The target was a phage protein annotated as containing a Gp138 N-terminal domain, and the chain modelled here may be only one domain of it. The binder was an antibody Fv, a heavy-chain and a light-chain variable domain. Every structure and every outcome below was computed by a model, and no binding was measured.

Target sequence: MTGNVDTFKQAVRSEIRGIYTITFVRIEEIDEETRRAVVSLKSDSDILIDNVPVASPFARDGAGMITPVESGDEGLVMHAQEPLAKQIQQRGEQPSESDRRFQLEDAVLLPLLWLDEDTIPEHGANEFVVDLGEGAPTMRLNGETGGFQLVDGSGHGIVSDGEGNFTWHAQSVDVKEGPIN

Starting binder, heavy chain then light chain: VH: EVQLQESGPSLVKPSQTLSLTCSVTGDSVTNGRWSWIRKFPGNKLEYMGYILNSGRTHYHPSLKSRISITRDTSKNQYYLQLNSVTTEDTATYYCASNPRSVWGAGTTVTVSS VL: DIVLTQSPATLSVTPGDSVSLSCRASQSISKNLHWYQQKSHESPRLLIKYASESMSGIPSRFSGSGSGTDFTLSINSVETEDFGMYFCQQSYDKSYTFGGGTKLEIK

Residues were numbered sequentially along each chain, not by an antibody scheme. The site lay mostly on strands, at target residues R26 to D31, V38, I47 to N51 and G72, with loop residues E33, S45, D46, E70, S71 and L104 around them. It was rich in acid (E28, E29, D31, E33, D46, D50, E70), with one basic residue, R26, and an aliphatic patch at V38, I47 and L48. Each variant was compared with the working design, the best binder found up to that point.

The first variant carried heavy-chain R to M at position 33, heavy-chain R to S at position 100 and light-chain Y to R at position 92. In the starting binder, R33 formed a salt bridge with target E29, R100 lay against D46, and Y92 hydrogen-bonded to E70 and, through its backbone, to S71. What the three swaps did together, basically, was reduce predicted binding by a large margin, and the starting binder remained the working design. None of the new side chains could be placed reliably. Removing two positive charges from an acidic site may have contributed.

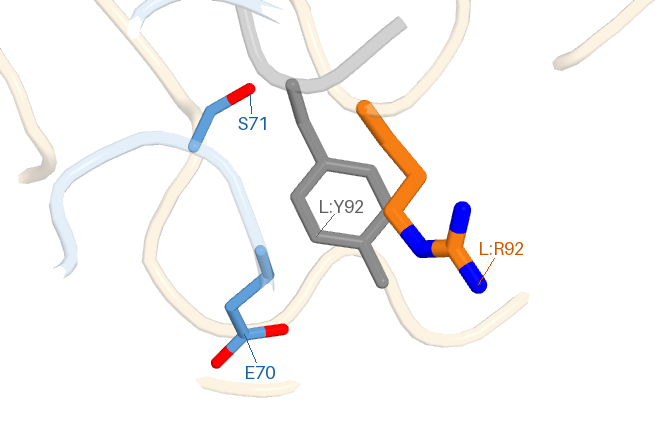
Light-chain Y to R at position 92 near target E70 and S71, with the old side chain in gray, the new one in orange and the target in blue. The close-ups each come from a single predicted structure, whose polar contacts are dashed; the text counts only contacts that most of the models share.

The next variant combined light-chain Y to W at position 50 with light-chain Y to K at position 92. Y50 had rested on target R26 and hydrogen-bonded to E28, while Y92 had the contacts with E70 and S71 already described. The complex formed by the target and this binder was predicted to be tighter than with the working design, and both swaps were carried forward. W50 now covered R26, S71 and G72, and K92 formed a salt bridge with E70. A broader aromatic surface and a new charge pair probably both helped, though their shares could not be separated.

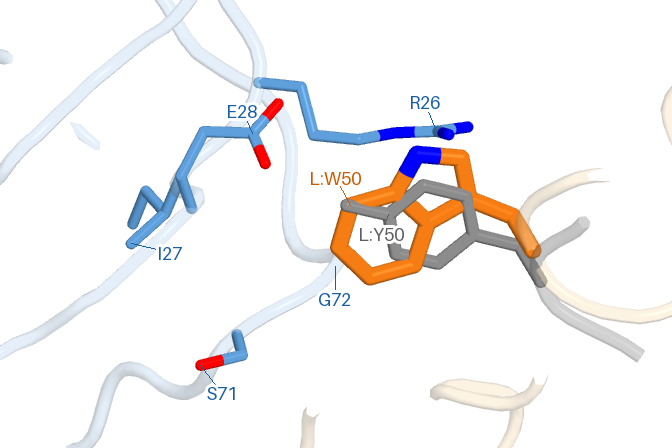
Light-chain Y to W at position 50, beside target R26, E28, S71 and G72.

Heavy-chain R to M at position 33 was then tried with light-chain W to Y at position 50 and light-chain Y to R at position 96. R33 paired with target E29 and touched L48, W50 covered R26, S71 and G72, and Y96 hydrogen-bonded to E29. The variant showed essentially unchanged predicted binding, and the working design was retained. M33 made only slight contact with L48, and R96 only grazed E28 and E29. Y50, however, regained its hydrogen bond to E28, which may have helped to balance the losses.

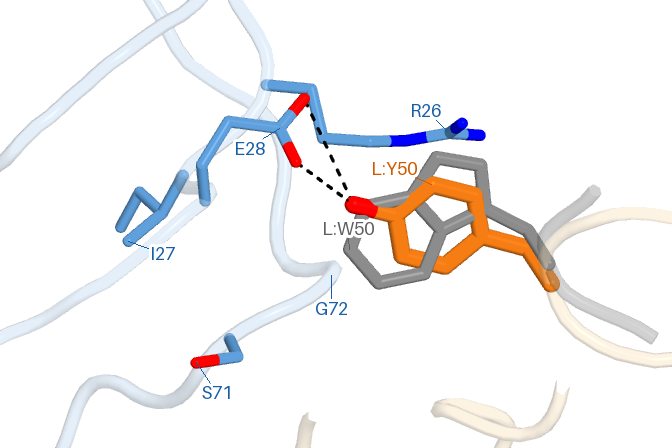
Light-chain W to Y at position 50, beside target R26, E28, S71 and G72.

A further variant bore heavy-chain L to I at position 52, heavy-chain R to Y at position 100 and light-chain S to R at position 30. L52 lay against target D50, R100 sat on D46 with a backbone hydrogen bond to it, and S30 hydrogen-bonded to E70. With these swaps, the complex was expected to form less readily, and the working design stood. I52 kept its contact and R30 gained salt bridges with E70 and D73, but Y100 held no lasting contact. The loss of a positive charge beside D46 is one plausible reason.

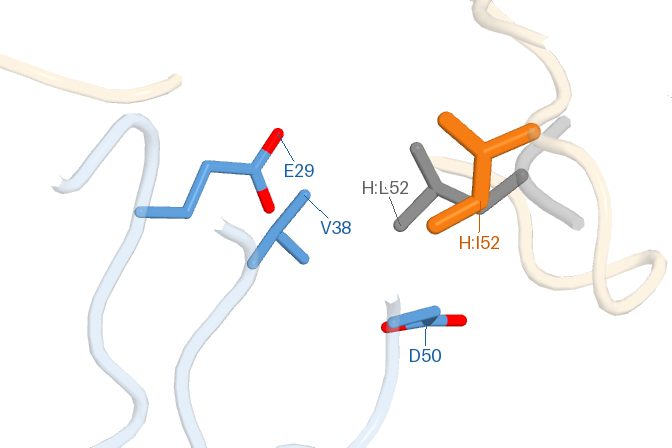
Heavy-chain L to I at position 52, near target E29, V38 and D50.

The following variant had heavy-chain N to Y at position 53, light-chain N to L at position 32 and light-chain W to H at position 50. N53 hydrogen-bonded to the backbone of target L48, N32 did the same with S71, and W50 covered R26, S71 and G72. What this set of swaps did, basically, was cut predicted binding sharply, so it was set aside. The new residues had no dependable modelled position. Leucine cannot replace the side-chain hydrogen bond of N32, which may be part of the cause.

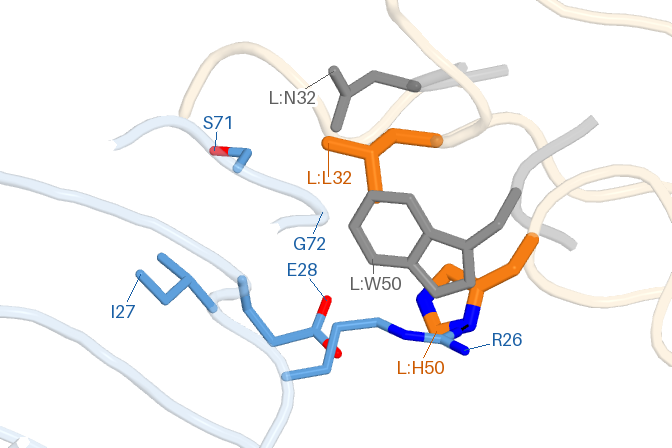
Light-chain W to H at position 50 and N to L at position 32, near target R26, S71 and G72.

Three heavy-chain swaps came next: N to T at position 31, N to D at position 53 and S to G at position 54. N31 scarcely reached target L48, N53 hydrogen-bonded to the L48 backbone, and S54 hydrogen-bonded to D50. The complex of this binder with the target was predicted to be looser than that of the working design, which was kept. T31 and G54 made no stable contact, and D53 only brushed L48 and D50. Placing a negative charge near D50 was probably unfavorable.

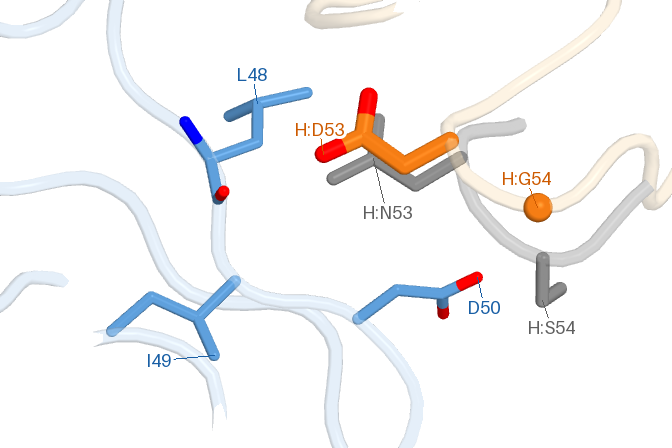
Heavy-chain N to D at position 53 and S to G at position 54, near target L48 and D50.

Another heavy-chain set comprised G to V at position 32, R to F at position 33 and L to R at position 52. G32 hardly met target L48, R33 held E29 and touched L48, and L52 lay against D50. This variant showed improved predicted binding and became the working design. V32 covered L48 and D50, F33 spread over E28, E29, V38 and L48, and R52 formed salt bridges with E29, D31 and D50. The likely gain was a division of labor, with hydrophobic side chains on the aliphatic patch and a positive charge among the acids.

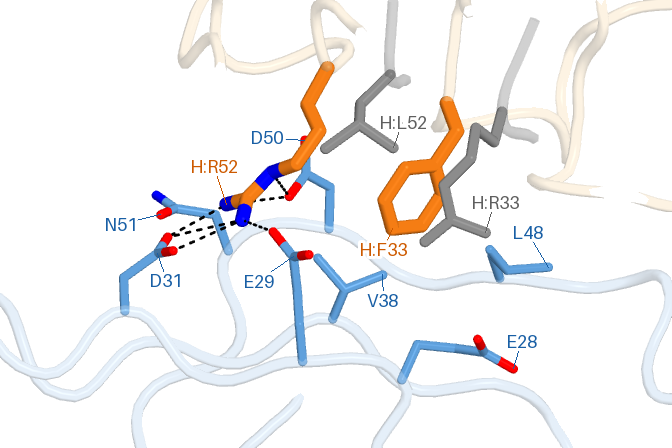
Heavy-chain R to F at position 33 and L to R at position 52, among target E29, D31, V38, L48 and D50.

Two of those positions were then reversed, with heavy-chain V to G at position 32 and F to R at position 33, alongside light-chain W to Y at position 50. In the working design V32 and F33 had the contacts just described, and W50 touched target R26 and G72. If the binder underwent these swaps, its complex was expected to form far less readily, and they were rejected. No trustworthy placement emerged for any of the three. Loss of hydrophobic cover over L48 and V38 may explain much of this.

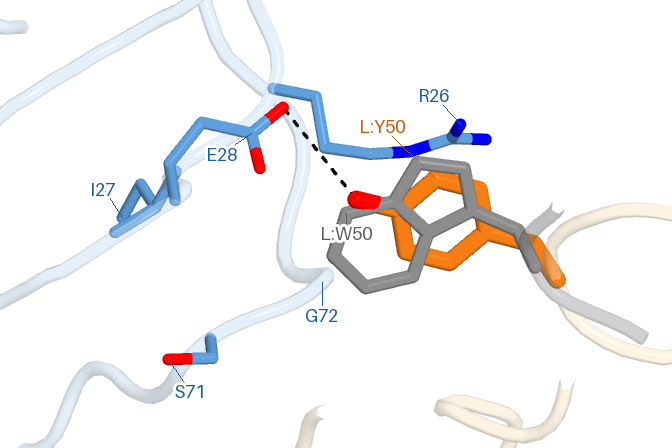
Light-chain W to Y at position 50 in the later design, beside target R26 and G72.

The next variant carried heavy-chain N to L at position 31, heavy-chain N to G at position 98 and light-chain Y to R at position 96. N31 had no stable contact, N98 hydrogen-bonded to the backbone of target D46 and touched L48, and Y96 just reached E29. What these swaps did, basically, was boost predicted binding, and all three were carried forward. L31 now lay against D46, and R96 formed a salt bridge with E29, while G98 touched nothing lastingly. The new charge pair probably helped to offset the contacts lost at position 98.

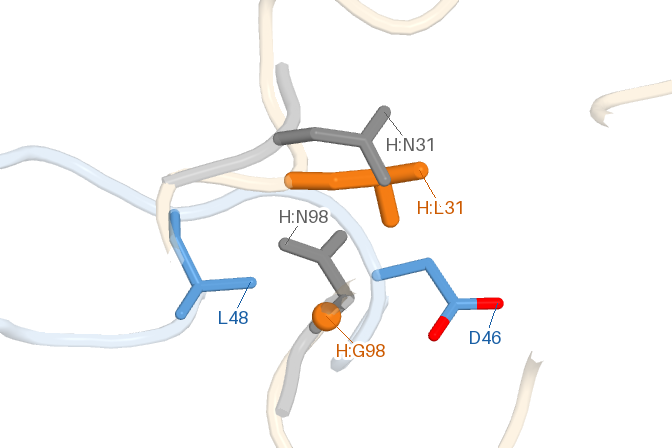
Heavy-chain N to G at position 98 and N to L at position 31, near target D46 and L48.

Heavy-chain T to M at position 30 was combined with light-chain W to K at position 50 and light-chain R to N at position 96. T30 hydrogen-bonded to the backbone of target D46, touched I47 and shared a backbone hydrogen bond with L48; W50 covered R26, S71 and G72; R96 paired with E29. The complex formed with this binder was predicted to be much looser, and the working design was unchanged. The replacements could not be positioned with confidence. Lysine near the like-charged R26 was probably a poor substitute for an aromatic ring.

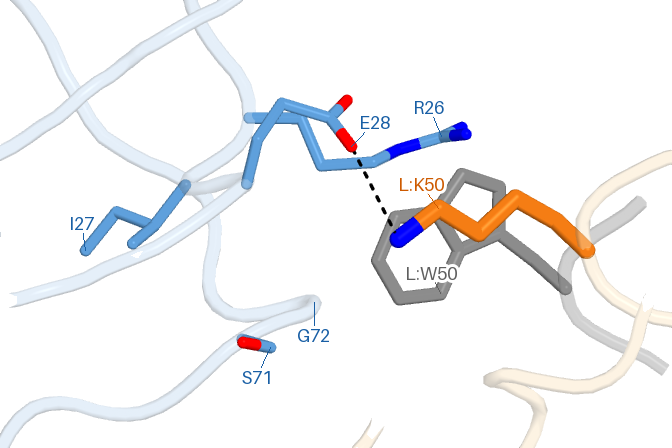
Light-chain W to K at position 50, near target R26, S71 and G72.

Two heavy-chain swaps followed, V to I at position 32 and F to H at position 33. V32 touched target L48 and D50, and F33 covered E29, V38 and L48. The variant showed strongly reduced predicted binding and was not adopted. I32 kept both contacts of V32. H33 hydrogen-bonded to E29 and still met V38, but it lost L48, so a smaller, more polar ring may have suited the aliphatic patch less well.

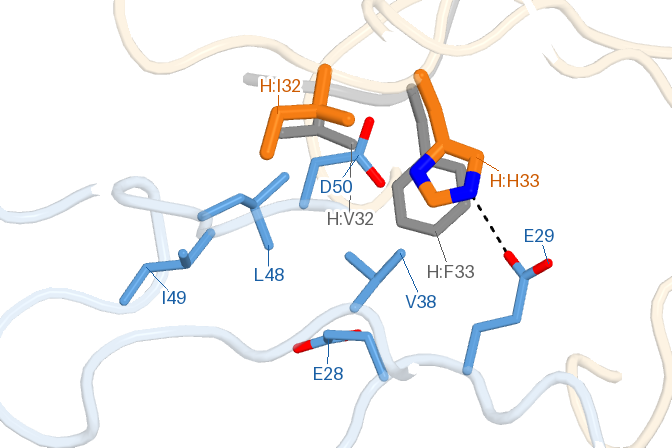
Heavy-chain V to I at position 32 and F to H at position 33, near target E29, V38, L48 and D50.

Heavy-chain V to T at position 32 was next joined by R to H at position 56 and R to H at position 100. V32 touched target L48 and D50, R56 formed salt bridges with D31 and E33, and R100 formed one with E28. With these swaps, the complex was expected to form much less readily, and the working design held. T32 still touched L48 and hydrogen-bonded to D50, but H56 only skimmed E29 and D31, and H100 had no stable contact. The loss of arginine charge opposite acids is the likeliest reason.

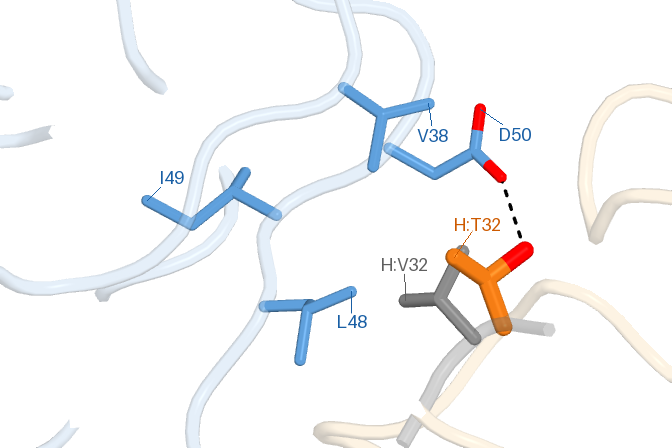
Heavy-chain V to T at position 32, near target V38, L48 and D50.

The following variant had heavy-chain Y to R at position 50, heavy-chain P to S at position 99 and light-chain S to N at position 91. Y50 hydrogen-bonded to target E29, P99 rested on L48, and S91 scarcely met S71. What this combination did, basically, was leave predicted binding about as it was, so the working design was not replaced. R50 formed a salt bridge with E29, S99 kept L48 and hydrogen-bonded to the S45 backbone, and N91 made a backbone hydrogen bond to S71. These gains may have been offset by the contacts that T30 and L31 lost with D46.

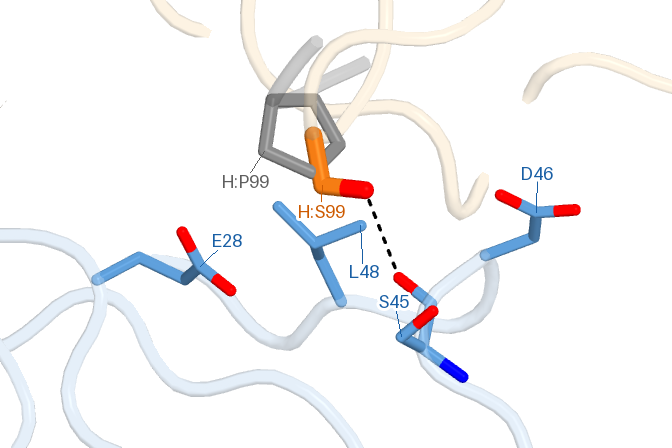
Heavy-chain P to S at position 99, near target S45, D46 and L48.

Position 99 was altered again, heavy-chain P to Y, with heavy-chain S to K at position 101 and light-chain E to Q at position 53. P99 rested on target L48, S101 hydrogen-bonded to D46, and E53 formed a salt bridge with R26. The complex of this binder with the target was predicted to be far looser than with the working design, which stayed in place. Y99 moved to E28, with a hydrogen bond, and K101 formed a salt bridge with D46, but Q53 merely grazed R26. Losing that charge pair may have mattered, though the contacts do not fully account for so large a drop.

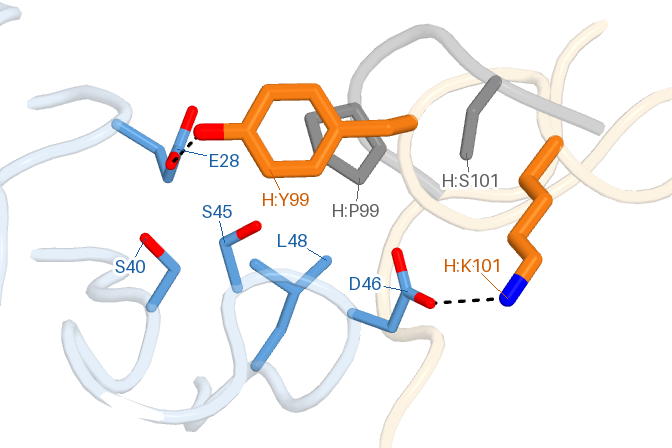
Heavy-chain P to Y at position 99 and S to K at position 101, near target E28, D46 and L48.

Heavy-chain P to A at position 99 was then combined with light-chain E to K at position 53 and light-chain K to R at position 92. P99 touched target L48, E53 paired with R26, and K92 paired with E70. The variant showed greatly reduced predicted binding and was discarded. R92 kept the salt bridge with E70, A99 made only faint contact with E28 and L48, and K53 had no stable contact. Repulsion between K53 and R26, both positive, is a plausible cause.

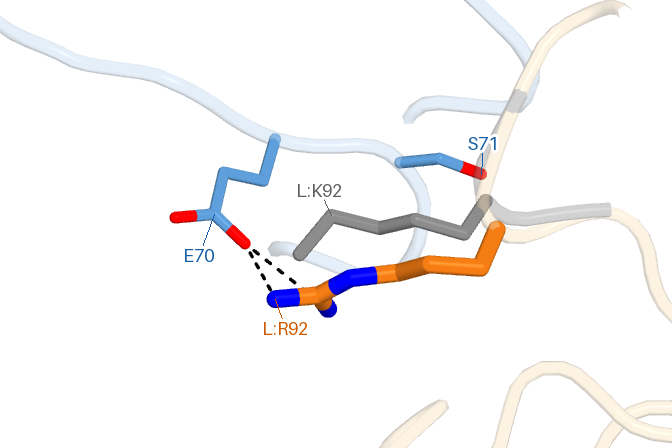
Light-chain K to R at position 92, near target E70 and S71.

A further heavy-chain variant carried T to I at position 30, V to L at position 32 and S to G at position 101. T30 held target D46, I47 and L48 as before, V32 touched L48 and D50, and S101 hydrogen-bonded to D46. If the binder underwent these swaps, its complex was expected to form less readily, and the working design was kept. L32 added V38 to its contacts, but I30 only brushed D46 and G101 touched nothing stably. Neither replacement side chain can hydrogen-bond, which probably weakened the hold on D46.

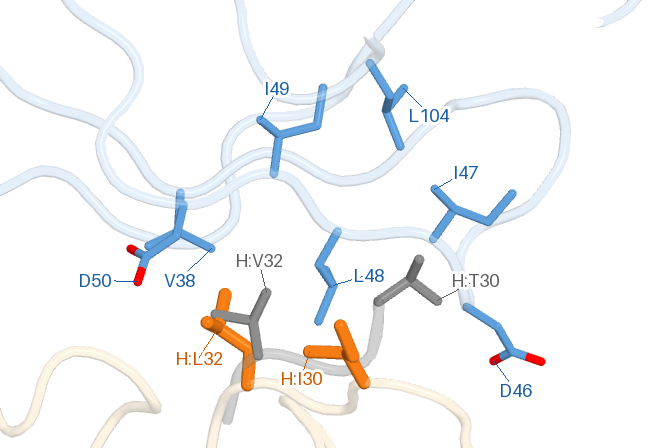
Heavy-chain V to L at position 32 and T to I at position 30, near target D46, I47, L48 and D50.

The best design overall was therefore the one that had gained L31 and G98 in the heavy chain and R96 in the light chain, on top of the earlier accepted swaps. Its predicted binding was far better than that of the starting binder.

Best binder, heavy chain then light chain: VH: EVQLQESGPSLVKPSQTLSLTCSVTGDSVTLVFWSWIRKFPGNKLEYMGYIRNSGRTHYHPSLKSRISITRDTSKNQYYLQLNSVTTEDTATYYCASGPRSVWGAGTTVTVSS VL: DIVLTQSPATLSVTPGDSVSLSCRASQSISKNLHWYQQKSHESPRLLIKWASESMSGIPSRFSGSGSGTDFTLSINSVETEDFGMYFCQQSKDKSRTFGGGTKLEIK

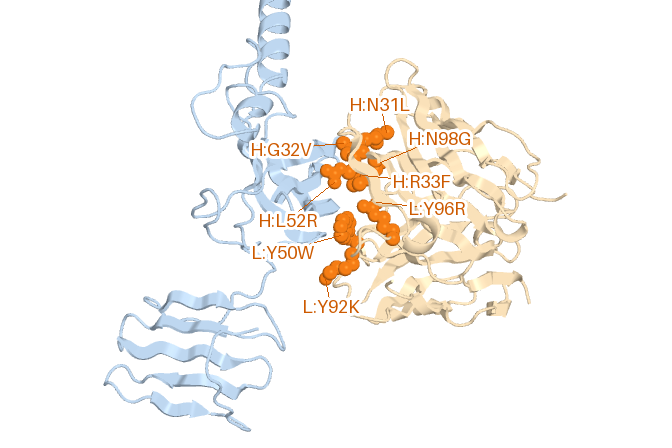
The whole complex, with the target in pale blue, the binder in pale orange and the side chains that differ from the starting binder shown as orange spheres.

Taken together, the predictions favored a binder that matched charge around the rim of the site and covered its aliphatic patch. Because swaps were always made in groups, these lessons remain tentative for any single position. In the heavy chain, F33 and V32 served the patch around V38 and L48. Polar or smaller replacements there accompanied losses once R52 was in place, but so did I32 and L32, which kept their contacts, so greater bulk at position 32 was no evident advantage. Arginine appeared well suited to positions 52, 56 and 100, opposite the target's acids. T30, S54 and S101 supplied small polar contacts with D46 or D50, and variants that lost them fared worse. Position 50 seemed to accept tyrosine or arginine, and position 99 proline or serine.

In the light chain, position 50 favored a large aromatic side chain over R26 and G72; tryptophan was retained, tyrosine was tolerated in one setting, and histidine and lysine appeared only in variants with large losses. Position 53 favored glutamate opposite R26, and position 32 asparagine for the S71 backbone. K92 suited E70, whereas arginine there appeared only in poor variants, even when it kept the salt bridge. R96 seemed useful when it actually reached E29, which it did not do securely in every background. The predictions advised against adding negative charge near D50, placing positive charge beside R26, or giving up arginines that face the acidic residues.